The binder covers a face of the CRISPR-associated endoribonuclease Cas2 made of β-strands and the loops around them, where hydrophobic and aromatic side chains lie beside a cluster of charges.

Target sequence: MKSNYIVCYDITNEKRLRQVFKTLKGIGTHIQYSVFFCKLTWQELTGLKEKLEGIIDGNEDDIRIYPLPSNSKCVVLGQGDRIPEGVEMFL

Starting design, a 90-residue minibinder: SLEERRRELRERIRERAFRQLRRMVEVLEAAARLGFDIDALYEMLAESLRELLAEVRRRAEEEGEPDPELEEAAVVVEKRLRELREAQAQ

Structure prediction before any mutation:
Amino acid sequence: MKSNYIVCYDITNEKRLRQVFKTLKGIGTHIQYSVFFCKLTWQELTGLKEKLEGIIDGNEDDIRIYPLPSNSKCVVLGQGDRIPEGVEMFL
Amino acid sequence: SLEERRRELRERIRERAFRQLRRMVEVLEAAARLGFDIDALYEMLAESLRELLAEVRRRAEEEGEPDPELEEAAVVVEKRLRELREAQAQ
């Protein structure tokens, strides 16, 4: 059974950006700027997450996957779960 | 110098925050354009926005690091998200 997702990304490197765009274009529809719509099974979503994790730099990049209709937190890949910036300034 | 590196890190994180704000609007707009009920997505994005605004205000009060431009941008985005939700409800 396929579900609906909005995927958005913020990729800081041109090569990685092209790889993310190519990956998403192969499985979904480009809506605007850095936003895609994808209709995926759970298995397809799992495979997408694995592929994107292999492309992005977890310290520089951010990808978010929002299920639609959304009753849960979005999927976050990369820096979205990092400690707030103020904590790191003591280092 | 450590002060220069600290300033550079803050500037990068600040620019990321502006990009995140723009992304919130783009995501909600996309969902609305596709005809989805956006209430749950709106609430998720609004909570993330409130967390951002709370951090901006905390830094201003507790660290002496006011950022009125980022604060204003967050307020503007909150209004835009609300407008998108209200437009769909009508």

At the start, the binder's first helix runs from the target's Q79 and D10, across C8 and I6, to I31 and Q32. A loop meets the target's F37 and L68, and the second helix lies over its Y66. Every structure and outcome here comes from computation, and none from an assay. Each round mutates the current lead, initially the starting design, and is compared with it.

Once L34I is in the sequence, predicted affinity is lower. Both side chains sit in the first helix and reach the target's I31 and F37, but with isoleucine the binder shifts and its V27 loses the target's I6. Branching next to the backbone may fit this spot less well, and leucine stays.

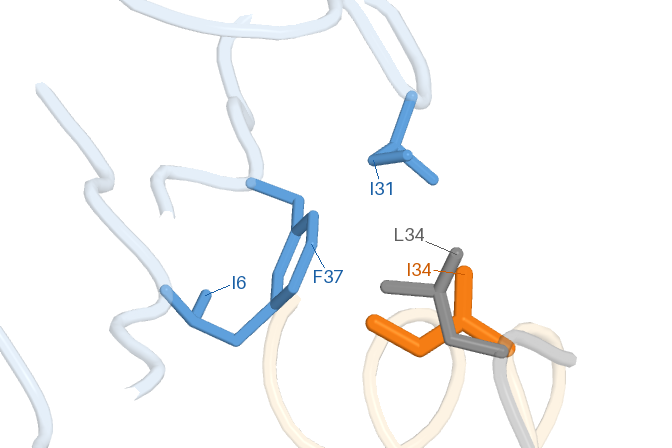
L34I beside the target's I6, I31 and F37, with the old side chain in gray, the new one in orange and target residues in blue. Each close-up shows one of several predicted models, with close polar atoms joined by dashes; the text counts only contacts that most of the models share.

For the binder in complex with the target, R59L is predicted to be roughly affinity-neutral. Arginine at this second-helix position has no lasting contact, whereas leucine rests against the target's M89. The binder's R16 adds hydrogen bonds to the backbone of the target's G80 and R82, while its V27 loses the target's I6. Gains and losses may cancel, and the mutation is not kept.

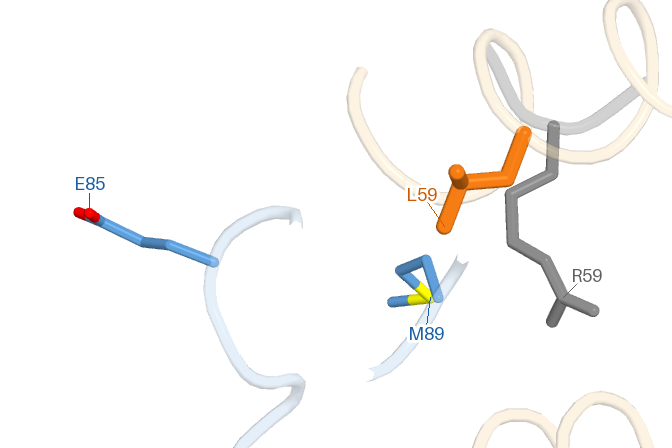
R59L with the target's E85 and M89.

With M44F present, the binder's modelled hold on the target loosens. Methionine extends from the second helix to the target's Y66, K73 and C74, and phenylalanine keeps only K73. A rigid ring probably cannot follow this surface as a flexible chain can. The current lead is unchanged.

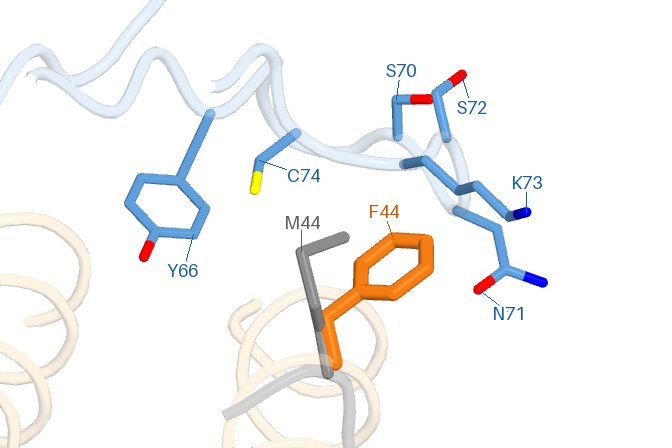
M44F with the target's Y66 and S70 through C74.

Introducing R23Y leaves computed affinity about where it is. From the first helix, arginine touches the target's C8 and forms a salt bridge with D62, though it lies near the like-charged R64. Tyrosine lies against C8, Y9 and R64, and hydrogen-bonds to D62 and the backbones of D10 and D62. The binder moves, gaining contacts through its R19 and R22 but losing others through E26, V27 and A30. This looks like an even trade, and it is not adopted.

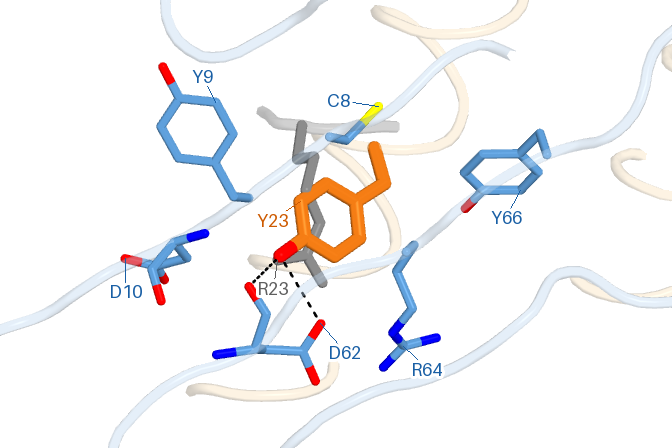
R23Y among the target's C8, Y9, D10, D62, R64 and Y66.

The F36I variant is expected to lose much of its affinity. In the binder's loop, phenylalanine spans the target's N4, F37 and L68. The variant cannot be placed reliably, so its contacts are unknown, but a smaller, branched side chain plausibly fails to cover the same patch. Phenylalanine is retained.

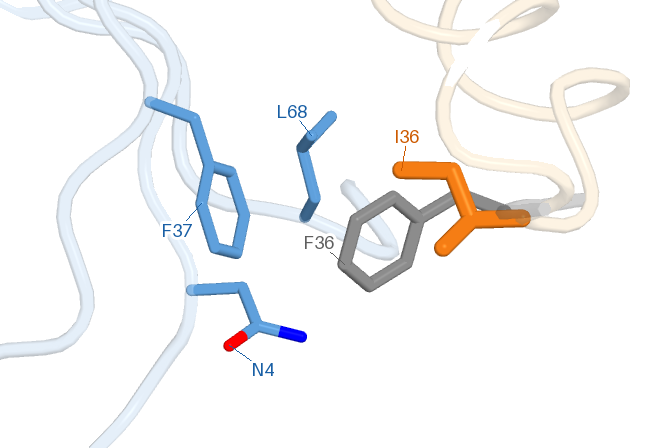
F36I with the target's N4, F37 and L68.

Once R16Y, R19W, A40I and R58K are all in the sequence, predicted affinity is far lower. In the current lead, R16 hydrogen-bonds to the target's Q79, R19 pairs with its D10 and A40 touches its S70, while R58 has no regular partner. No dependable complex emerges. Lost polar contacts and added bulk are both possible causes, but no single mutation can be blamed, and the set is dropped.

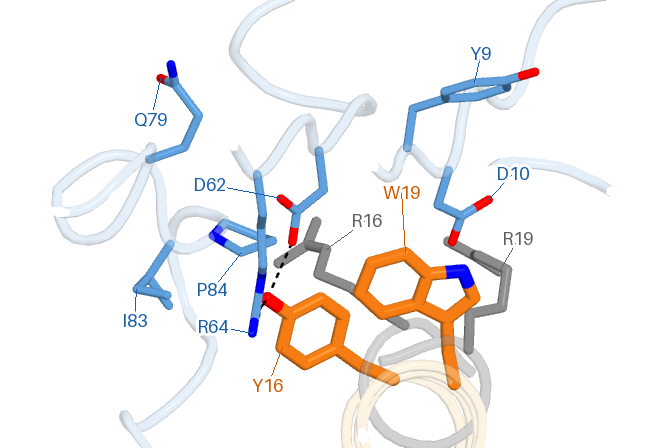
R16Y and R19W with nearby target residues, including D10, D62, R64 and Q79.

R23S is an affinity-reducing change in the modelled complex. Serine only grazes the target's C8 and gives up the salt bridge to D62. Unlike tyrosine, it supplies no replacement contacts, which suggests that this version of the binder needs a side chain with some reach here. Arginine remains.

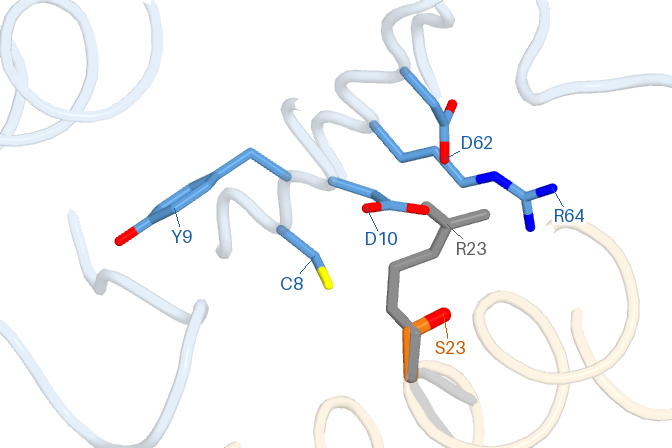
R23S with the target's C8, Y9, D10, D62 and R64.

With L34M present, the predicted hold loosens sharply. Methionine still meets the target's I31 and F37, but the binder shifts, its E26 losing a backbone hydrogen bond to the target's Q32 and its A40 leaving the target's S70. Taken with L34I, this suggests that leucine's particular shape seats the binder and that hydrophobicity alone is not enough. L34 stays.

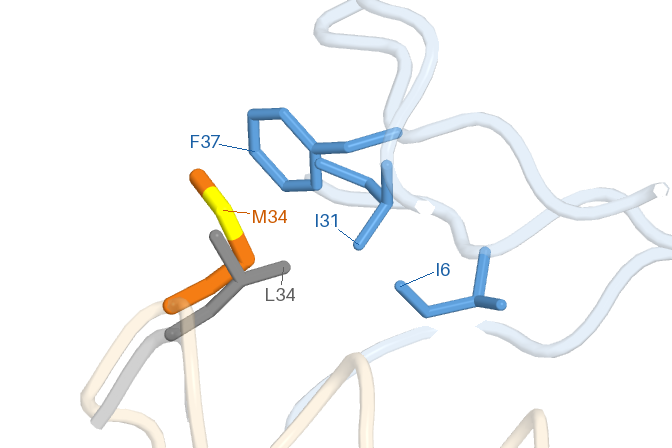
L34M with the target's I6, I31 and F37.

Introducing E29L decreases computed affinity. Glutamate and leucine both just brush the target's Q32 from the first helix, and the neighbouring A30 loses the target's I31. Leucine may be a poor match for a polar edge, although such faint contacts explain little. The mutation is set aside.

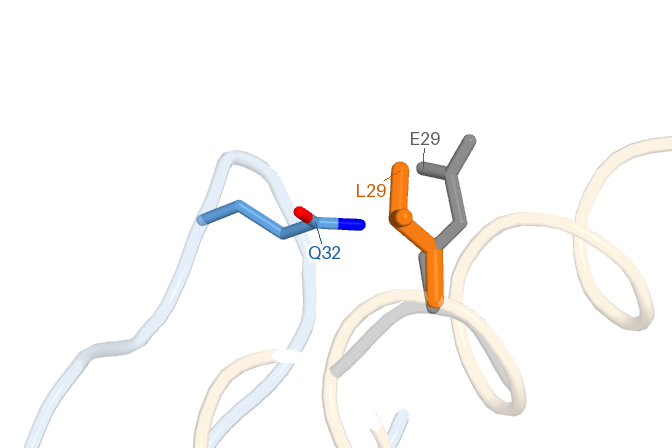
E29L beside the target's Q32.

The variant combining I13V, A30D, R33K and F36Y is expected to lose affinity heavily. Beforehand, I13 has no stable target contact, A30 rests on the target's I31, R33 hydrogen-bonds to its Q32, and F36 covers its N4, F37 and L68. Afterwards there is no trustworthy placement. A charge beside I31 or a hydroxyl in the hydrophobic patch could be costly, but the effects cannot be separated, and none of the four is kept.

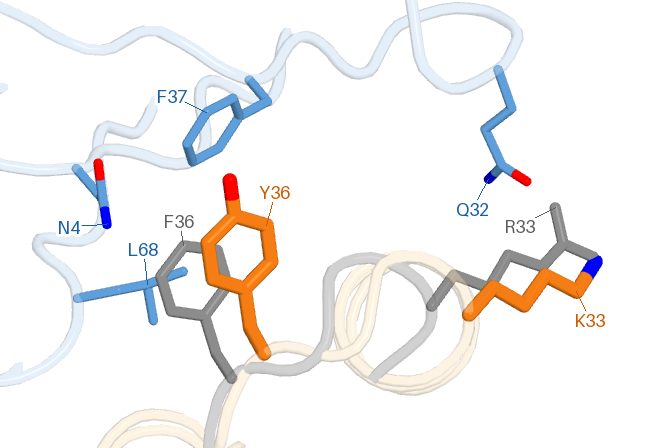
F36Y and R33K with the target's N4, Q32, F37 and L68.

Once L41A is in the sequence, predicted affinity is much lower. Leucine sits on the target's Y66 from the second helix, and without it the binder has no credible placement. Alanine probably leaves a gap over the ring and may also weaken packing between the binder's helices. Leucine is retained.

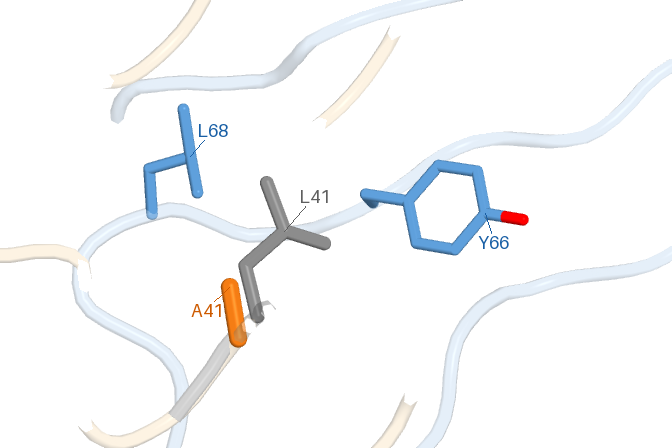
L41A with the target's Y66 and L68.

I13R is an affinity-enhancing change in the predicted complex. Neither residue at this first-helix position makes a steady target contact. The binder shifts, its A40 leaving the target's S70 and its M44 leaving the target's K73, so the contacts do not explain the gain. This variant becomes the current lead.

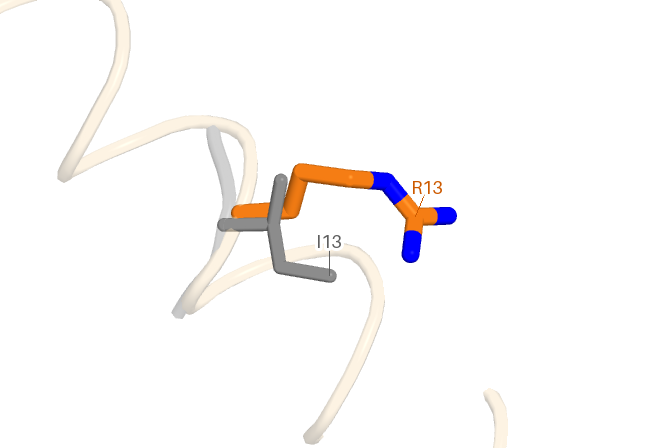
I13R, with the old binder laid onto the new pose and no target residue close enough to draw.

With R23A added to that lead, the modelled hold loosens greatly. Here arginine's only contact is with the target's C8, which alanine scarcely reaches. The binder moves again, and bringing its A40 and L41 against the target's S70 does not compensate. As with serine, a short side chain seems to leave this region poorly supported. The current lead keeps R23.

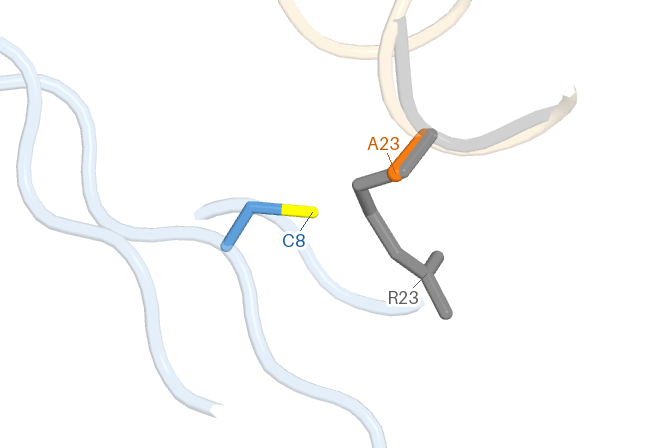
R23A beside the target's C8, with the old binder laid onto the new pose.

Introducing Q20R, D39S, A40G and M44Q together increases computed affinity. In the first helix, Q20 only skims the target's R64, whereas R20 lies against it despite the like charge and forms a salt bridge with the target's D81. In the second helix, M44 by now touches only the target's P67. Q44 reaches Y66, K73 and C74 and hydrogen-bonds to the backbone of S72 and C74, a natural role for an amide on a flexible chain.

Position 39 has no consistent contact either way, and G40 comes into faint contact with the target's S70 and N71. The binder also resettles, placing its A31 on the target's L68. R20 and Q44 are plausible contributors, but neither is isolated. All four mutations join the current lead.

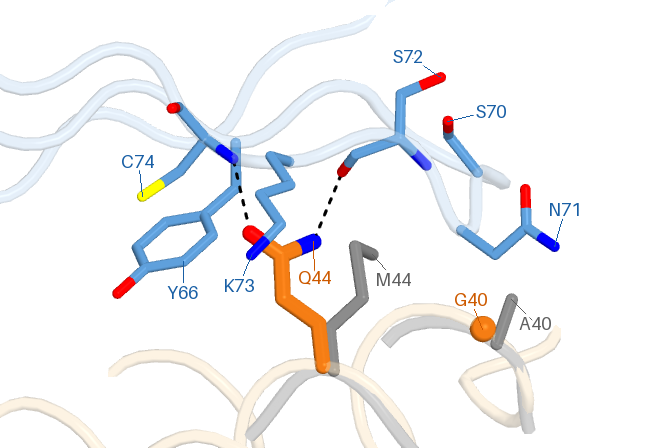
M44Q and A40G with the target's Y66 and S70 through C74, with the old binder laid onto the new pose.

The R23A variant of this new lead is predicted to gain affinity. Arginine's hydrogen bond to the backbone of the target's Y9 disappears, and alanine only grazes C8 and Y33. However, the binder's R22 now meets the target's Y33, and its E26 and E29 gain hydrogen bonds to the target's Q32. The same mutation has thus reversed its effect on a different background. Perhaps, with the binder reseated and R20 supporting it nearby, a long residue at 23 is no longer needed and removing it lets the helix settle. R23A is carried forward.

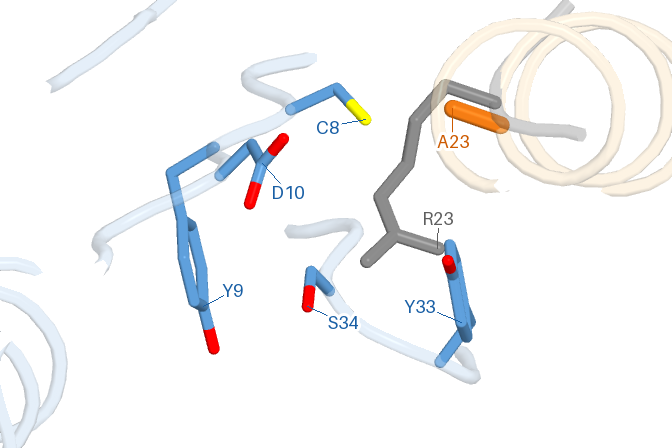
R23A with the target's C8, Y9, D10, Y33 and S34.

Once R16M, E29I, D37S and G40V are in the sequence, predicted affinity is far lower. In the current lead, R16 touches the target's Q79, E29 hydrogen-bonds to its Q32 and G40 sits lightly by its S70, while D37 in the loop has no steady partner. The variant yields no reliable complex. Isoleucine cannot make glutamate's hydrogen bond and valine may crowd the target's loop, but the cause is unresolved. The set is discarded.

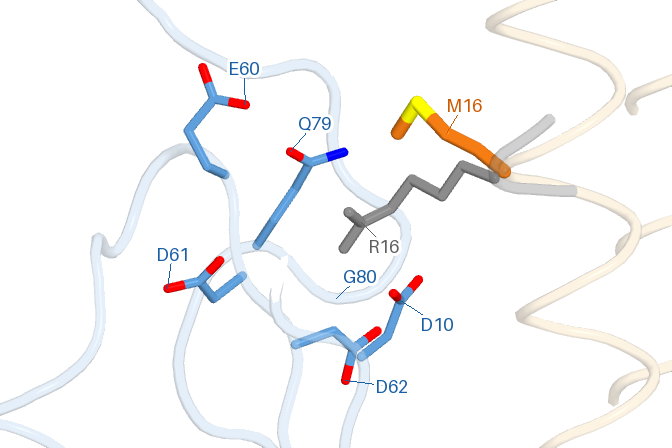
R16M with the target's D10, E60, D61, D62, Q79 and G80, with the variant laid onto the earlier design's pose.

The best design overall carries I13R, Q20R, R23A, D39S, A40G and M44Q. It is predicted to bind far better than the start, with a confidently modelled interface.

Final design: SLEERRRELRERRRERAFRRLRAMVEVLEAAARLGFDISGLYEQLAESLRELLAEVRRRAEEEGEPDPELEEAAVVVEKRLRELREAQAQ

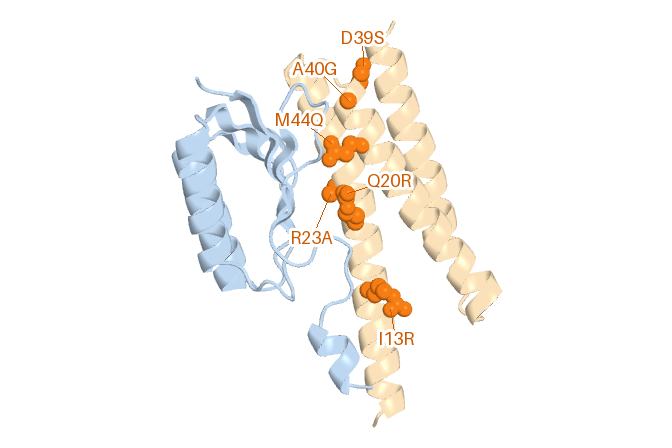
The whole final complex, with the target in pale blue, the binder in pale orange and side chains that differ from the start as orange spheres.

Against this target, the predictions favor a closely fitted hydrophobic centre. The binder's L34 meets the target's I31 and F37, its F36 covers N4, F37 and L68, and its L41 sits on Y66. Every substitution tried singly at these three positions lowers predicted affinity. The binder's V27 and L45 add cover over the target's Y66, and its L9 and R5 reach V87 and F90, although these four are untested.

Around that centre, the favored design uses long polar side chains: R19 at the target's D10, R16 at Q79, R20 along R64, E26, E29 and R33 at Q32, and Q44 at the backbone of S72 and C74. Support for most of these comes from contacts or grouped mutations. Arginine is also favored at 13, for no evident contact reason.

The predictions argue against phenylalanine at 44 and leucine at 29, and more tentatively against bulk at 40, tried only within groups. At 23 they favor a long or large side chain in the earlier designs, and alanine only once the mutations at 20, 39, 40 and 44 are in place, so that position needs reassessing whenever the binder's seating changes.